The binder covers a patch of its target where exposed hydrophobic side chains lie among arginines, on a surface formed by helix, loops and the edge of a sheet. The target is an Activator of Hsp90 ATPase homologue 1/2-like C-terminal domain-containing protein from Intrasporangiaceae, and the binder is a 69-residue minibinder.

Target sequence: MVGVTTPEEHESARVLGSLRAEHGRGVVRLEDRVRAAPDDVWSALTSRDRLAVWLGEVDGDLREGGELRARFVATGWEGVVRVRECRPGERLVVETSTPDQPDGRFEISLDVEGECTHLVVEDHGVPLDQVAAYAAGDQVHVEDLVSHLGGGERCDARARFEVLHPLYQRLGLLG

Starting binder: SEKEKRIYETAEILLEIILALAKENGHYFSEEEAKEILKRLLKGQDFTEEEKEKIISIVIKLLKEAKAQ

In silico complex, binder last:
Amino acid sequence: MVGVTTPEEHESARVLGSLRAEHGRGVVRLEDRVRAAPDDVWSALTSRDRLAVWLGEVDGDLREGGELRARFVATGWEGVVRVRECRPGERLVVETSTPDQPDGRFEISLDVEGECTHLVVEDHGVPLDQVAAYAAGDQVHVEDLVSHLGGGERCDARARFEVLHPLYQRLGLLG
Amino acid sequence: SEKEKRIYETAEILLEIILALAKENGHYFSEEEAKEILKRLLKGQDFTEEEKEKIISIVIKLLKEAKAQ
Repeated sequence: MVGVTTPEEHESARVLGSLRAEHGRGVVRLEDRVRAAPDDVWSALTSRDRLAVWLGEVDGDLREGGELRARFVATGWEGVVRVRECRPGERLVVETSTPDQPDGRFEISLDVEGECTHLVVEDHGVPLDQVAAYAAGDQVHVEDLVSHLGGGERCDARARFEVLHPLYQRLGLLG
Repeated sequence: SEKEKRIYETAEILLEIILALAKENGHYFSEEEAKEILKRLLKGQDFTEEEKEKIISIVIKLLKEAKAQ
């Protein structure tokens, strides 16, 4: 094996994302290089039938300016999602709300990199004292997306969270 | 001195994480793989580029010592 299958080329979600603070709130940043075309990744993020396989049920309008209700199968999160920006194959910005948590915002960007798509997911507005839990949950979802794109199944979300959460707690907000 | 203490504390944390990730992956990371992971983990953190380089250097040195046992 002449340096061919090094883990770092597709290990973004398997390793860990990065954590930072902005104006008193946490930001979780996850990156991955996915062996899928940007249109396929986009379909997985925006097709109701595909979302149901790896993330959860959505009901409503997925277009820019739209509003939908969502329920995630892995975490049980339920709330309203508002689509703030939708540039097919390139960028999706959504705001999330639920009665029990502060409003959130996800920014998702796709970029072509040869045979891969460079996927960046940022979760903004995270309460600082919960940033590790959000990061672990976000990573479970991104890992399930990547698995789905490769034809695989969702992971055992609880078991995976229990591995990731302590690592993010140890990482914390560096600096 | 306070910043230097913070640098060494951060290096200790990152060393623990690199070793835990290696265990989860089922293999040790090469020096180059570890550097890439460390750069990612330090991205956006409140350290200068010089401080980040020092942190990375410390972690790599400690990883080499751990492998040599």

All structures and outcomes here are computed, and none has been checked by experiment. Each trial makes one mutation in the baseline, the best design so far.

## Trial 1: L41D

Binder L41, in helix 2, rests against target L16 and L171. Variant L41D has a lower predicted affinity for the target than the baseline. The aspartate still reaches L171 but loses L16. Binder I13 gains target L173, while binder R6 and F47 lose their interactions with target G175. A short, charged side chain is probably a poor match for a site lined with leucines, so L41 stays.

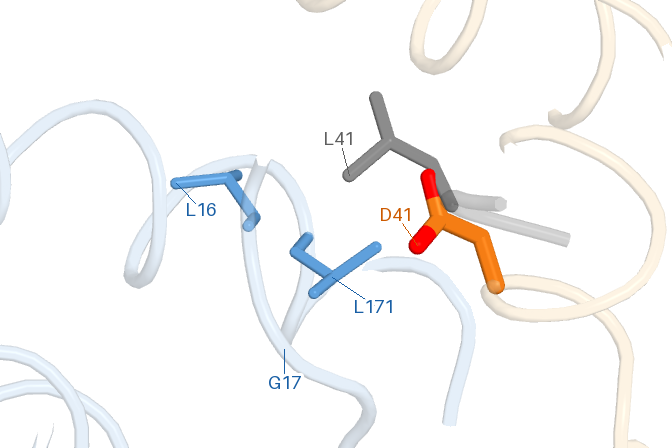
Binder L41D beside target L16, G17 and L171, with the old side chain in gray, the new one in orange and target residues in blue. Only one of the repeated predictions is pictured each time, with dashes for its possible hydrogen bonds; the description keeps to bonds found in a majority of the models.

## Trial 2: R6L

Binder R6, early in helix 1, forms a hydrogen bond to the backbone of G175, the target's C-terminal residue. In the computational screen, R6L is predicted to leave binding about unchanged. Leucine cannot donate that bond, but it lies against G175 instead. Either the bond contributes little or the new contact offsets its loss. The baseline keeps R6.

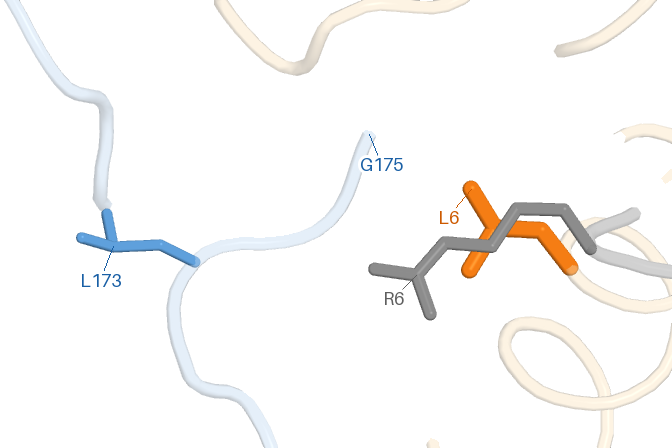
Binder R6L with target L173 and G175.

## Trial 3: I13L

Binder I13, in helix 1, leans on target R170. For the I13L variant, the modelled interface binds less well. Leucine still touches R170, but binder E16 loses its salt bridge to that arginine, and binder R6 and F47 lose hold of target G175. Isoleucine and leucine are the same size and differ in where they branch, so the result suggests that precise shape here helps to seat the neighboring contacts. I13 is retained.

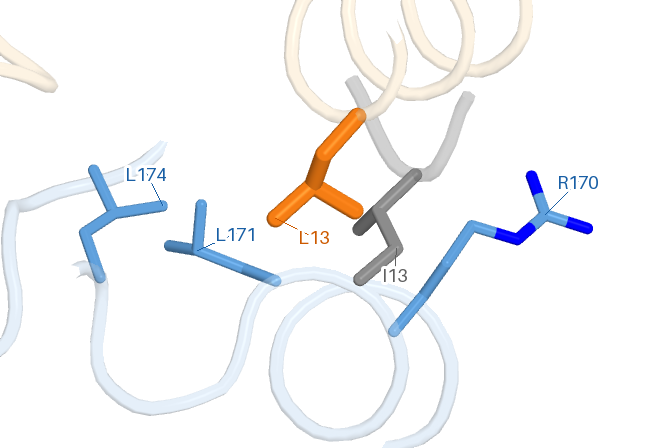
Binder I13L with target R170, L171 and L174.

## Trial 4: E24K

Binder E24, toward the end of helix 1, forms a salt bridge with target R160 and touches target V163. The sequence containing E24K is predicted to bind the target much more loosely. The model cannot place this variant reliably, so its contacts are unknown. Lysine removes the negative partner of R160 and would put a like charge near it, which plausibly accounts for the loss. E24 remains.

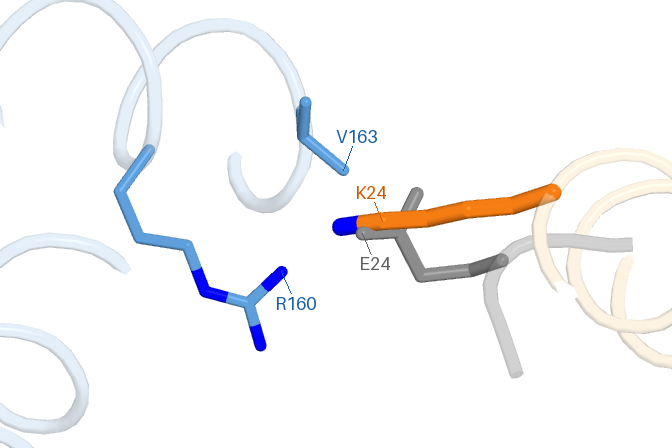
Binder E24K with target R160 and V163.

## Trial 5: I13F

This mutation puts an aromatic ring in place of binder I13, the residue that lies against target R170. Computationally, the binder carrying I13F compares very unfavorably with the baseline. No trustworthy binding arrangement emerges. The ring may be too bulky for the space, and since leucine also falls short, hydrophobicity alone does not seem to satisfy this position. The mutation is dropped.

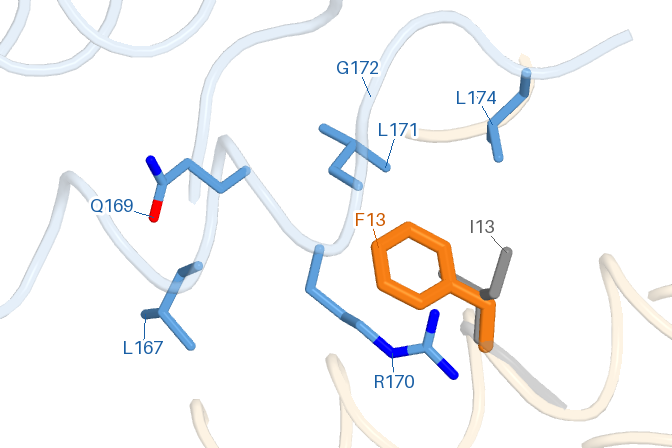
Binder I13F, overlaid on the baseline's pose, with target L167, Q169, R170, L171, G172 and L174.

## Trial 6: A20V

Binder A20, in helix 1, only grazes target L167. Variant A20V has a predicted affinity similar to that of the baseline. The larger valine makes fuller contact with L167, so there is evidently room for it, but an added hydrophobic contact need not bring a gain. The baseline keeps alanine.

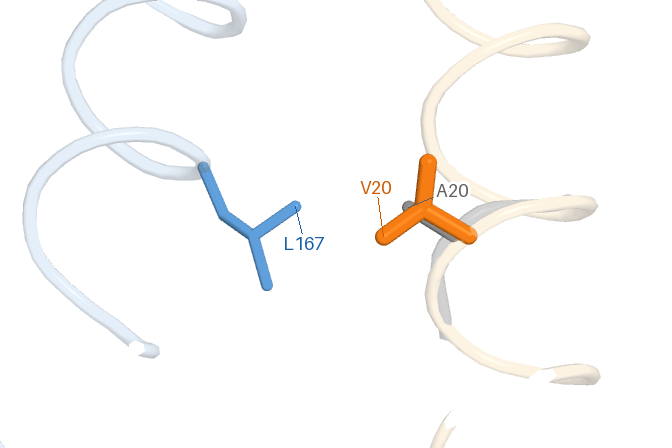
Binder A20V with target L167.

## Trial 7: E24F

Here phenylalanine replaces binder E24, the partner of target R160 and neighbor of target V163. In the screen, E24F is predicted to weaken binding greatly. The variant's placement on the target is too uncertain to interpret. Phenylalanine is uncharged, so repulsion cannot be the whole problem at this position. Loss of the salt bridge is the likelier common cause, and E24 stays.

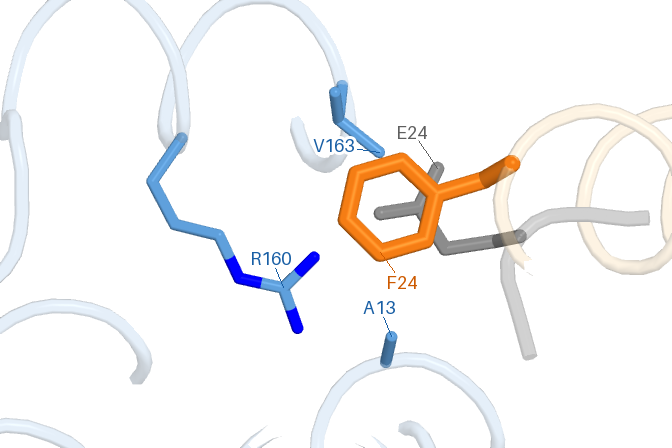
Binder E24F with target A13, R160 and V163.

## Trial 8: L21V

Binder L21, in helix 1, contacts L16 in a target loop. For the L21V variant, the interface is predicted to bind about as well as before. The shorter valine gives up L16 and merely brushes target R14, V15 and L167. Binder I17 now reaches target L16, which may make up for the lost contact. The mutation is not adopted.

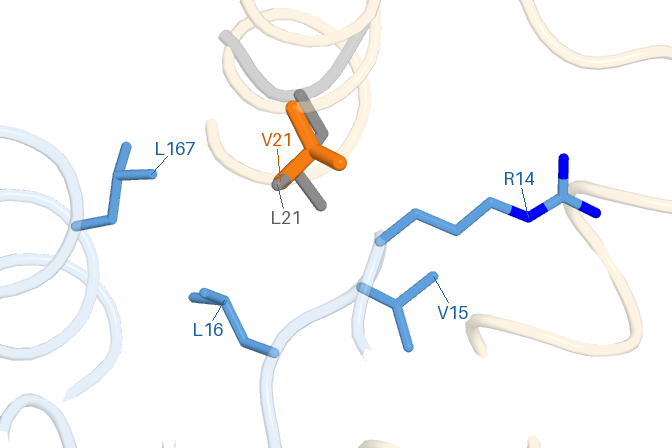
Binder L21V with target R14, V15, L16 and L167.

## Trial 9: L21M

The same binder leucine, in contact with target L16, now becomes methionine. The sequence containing L21M is predicted to bind the target more tightly. Methionine keeps L16 and extends to target V15, and binder I17 again picks up L16. Because the I17 contact also appears with valine, the gain more likely comes from the long, flexible side chain covering both hydrophobic loop residues. L21M becomes the baseline.

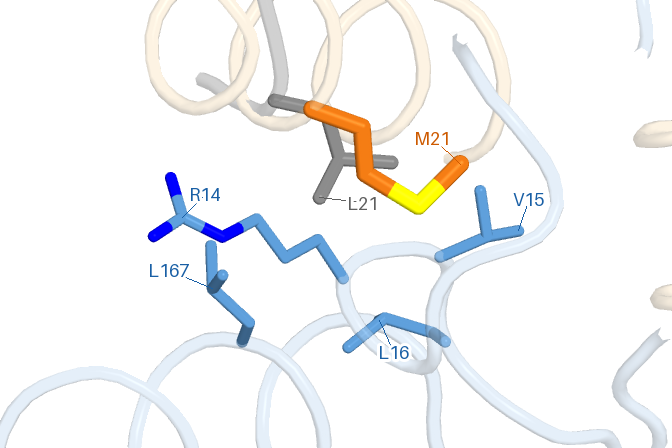
Binder L21M with target R14, V15, L16 and L167.

## Trial 10: E24Y

In the new baseline, binder E24 still pairs with target R160, and this trial exchanges it for tyrosine. Computationally, the binder carrying E24Y binds far less favorably than the baseline. Tyrosine forms a hydrogen bond with R160 and lies against both R160 and target V163. Elsewhere, binder Q45 gains a hydrogen bond to the target G175 backbone, while binder I17 loses target L167 and binder F47 loses G175. A neutral hydrogen bond apparently cannot stand in for the charge pair, even with added packing. E24 is kept.

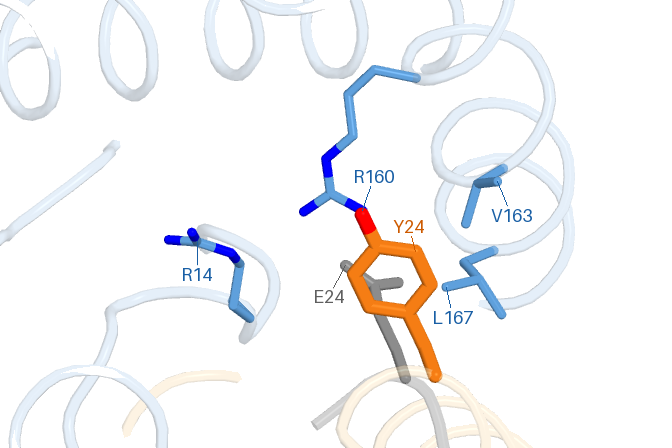
Binder E24Y with target R14, R160, V163 and L167.

## Trial 11: T10F

Binder T10, in helix 1, sits against L174 in the target's C-terminal tail. Variant T10F has about the same predicted affinity as the baseline. The ring contacts target G175 instead, and the interface shifts. Binder A20 meets target L167, binder N25 meets target R14, and binder Q45 bonds to the target G172 backbone. Meanwhile binder R6 loses G175, and binder I17 loses target L167 and R170. These gains and losses seem to cancel, and T10 stays.

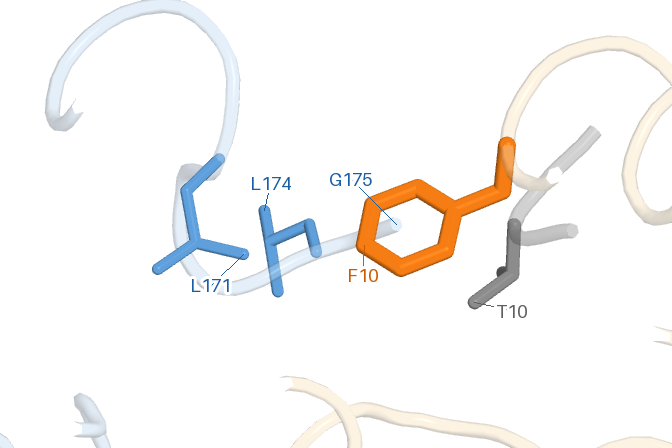
Binder T10F with target L171, L174 and G175.

## Trial 12: L41M

In this baseline, binder L41 rests against target L16. In the screen, L41M is predicted to weaken binding. Methionine keeps the L16 contact, but binder I17 loses target L167. The contacts explain little beyond that. As both aspartate and methionine fare worse, this site probably favors the branched shape of leucine as well as its nonpolar character. L41 is retained.

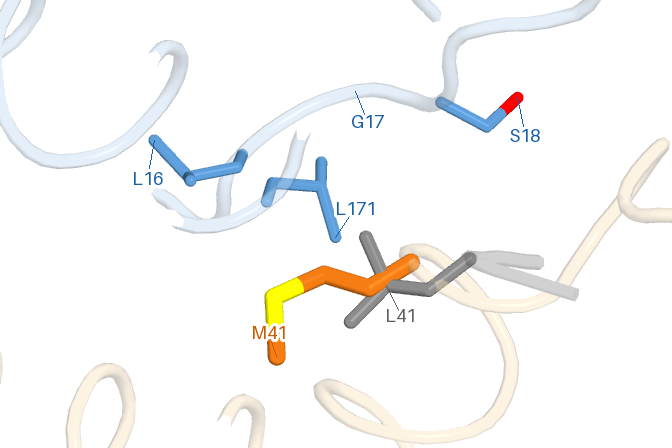
Binder L41M with target L16, G17, S18 and L171.

## Trial 13: E24L

Leucine now replaces binder E24, which forms the salt bridge to target R160. For the E24L variant, the modelled interface binds far worse. Leucine touches target V163 but no longer engages R160. Positive, aromatic and aliphatic replacements have all cost heavily, which points to the negative charge as the feature that matters. The baseline keeps E24.

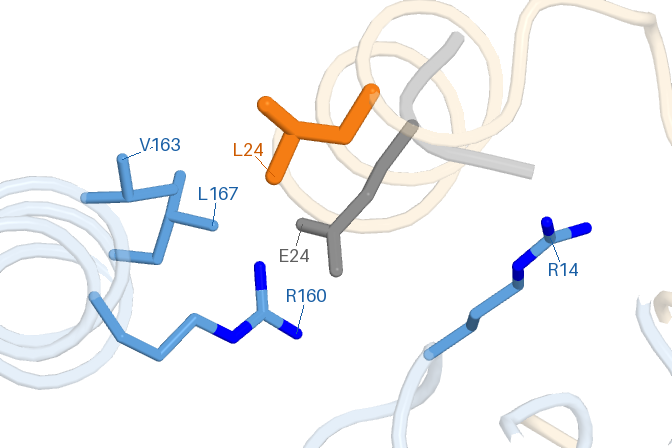
Binder E24L with target R14, R160, V163 and L167.

## Trial 14: E32N

Binder E32, in helix 2, has no consistent contact with the target. The sequence containing E32N is predicted to bind about as tightly as the baseline. Asparagine finds no lasting partner either, although binder N25 gains contact with target R14. The position probably lies too far outside the interface for this change to matter, and E32 stays.

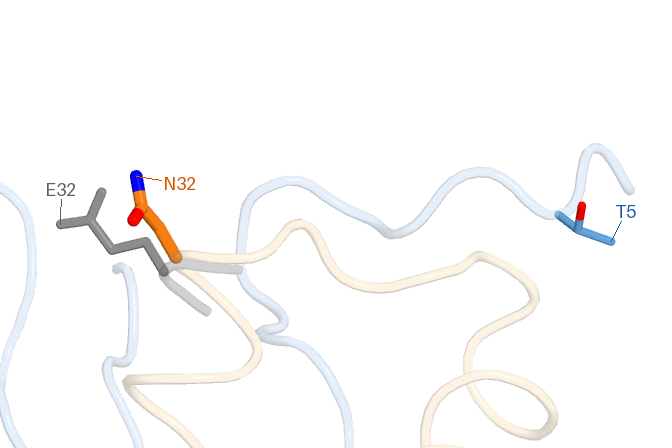
Binder E32N with target T5.

## Trial 15: K43Y

Binder K43, in the loop after helix 2, lies against R29 on a target strand, bringing positive charges close together. Computationally, the binder carrying K43Y binds more favorably than the baseline. Tyrosine keeps the contact with R29 without the like charge, and binder E24 regains contact with target V163. Relief of repulsion is a likely reason, and an aromatic ring is also a good partner for arginine's flat, charged end. K43Y joins the baseline.

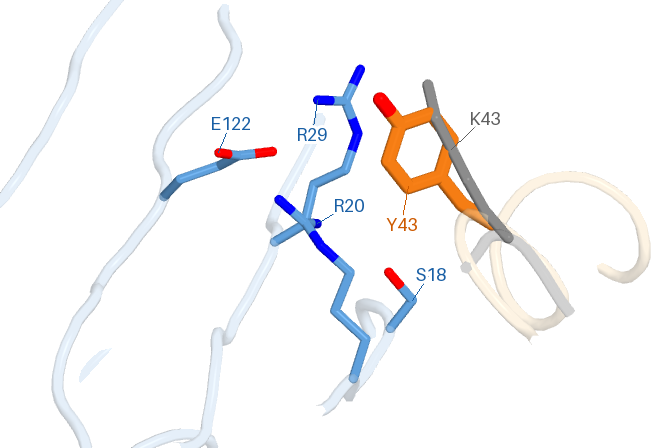
Binder K43Y with target S18, R20, R29 and E122.

## The resulting design

The best design carries L21M+K43Y. Its interface is modelled with confidence, and it is predicted to bind far better than the starting binder.

Final binder: SEKEKRIYETAEILLEIILAMAKENGHYFSEEEAKEILKRLLYGQDFTEEEKEKIISIVIKLLKEAKAQ

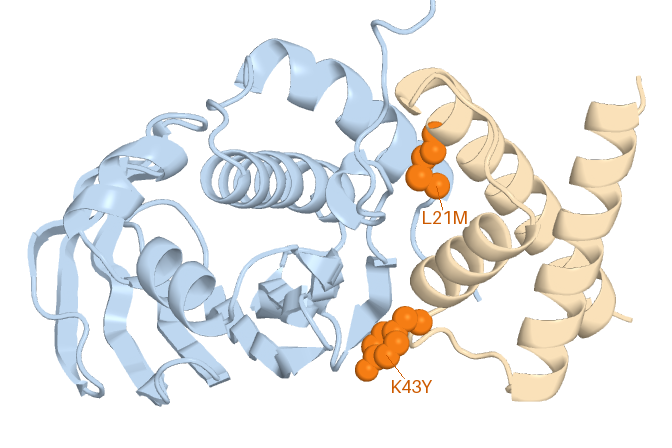
The final complex, with the target in pale blue, the binder in pale orange and the side chains that differ from the start as orange spheres.

## What the target wants

The predictions favor a hydrophobic center with well-matched partners for the surrounding arginines. Binder I17 lies at that center, touching target L16, L167, R170 and L171, although it is not itself mutated here. Beside it, the preferred side chains are methionine at binder position 21, spanning target V15 and L16, leucine at 41, against target L16 and L171, and isoleucine at 13, against target R170 and L174.

Among the arginine partners, the strongest predicted preference is for glutamate at binder position 24, facing target R160. Tyrosine is favored over lysine at 43, beside target R29. Binder E16 pairs with target R170, and binder Q45 bonds to the backbone of target L19 and L174, but neither is tested by mutation. Binder positions 6, 10, 20 and 32 tolerate the changes tried without benefiting from them.

The predictions argue against giving up the negative charge at binder position 24, placing positive charges beside the target's arginines, and putting aspartate at 41 or a bulky ring at 13. Even conservative hydrophobic swaps at 13 and 41 are expected to weaken binding.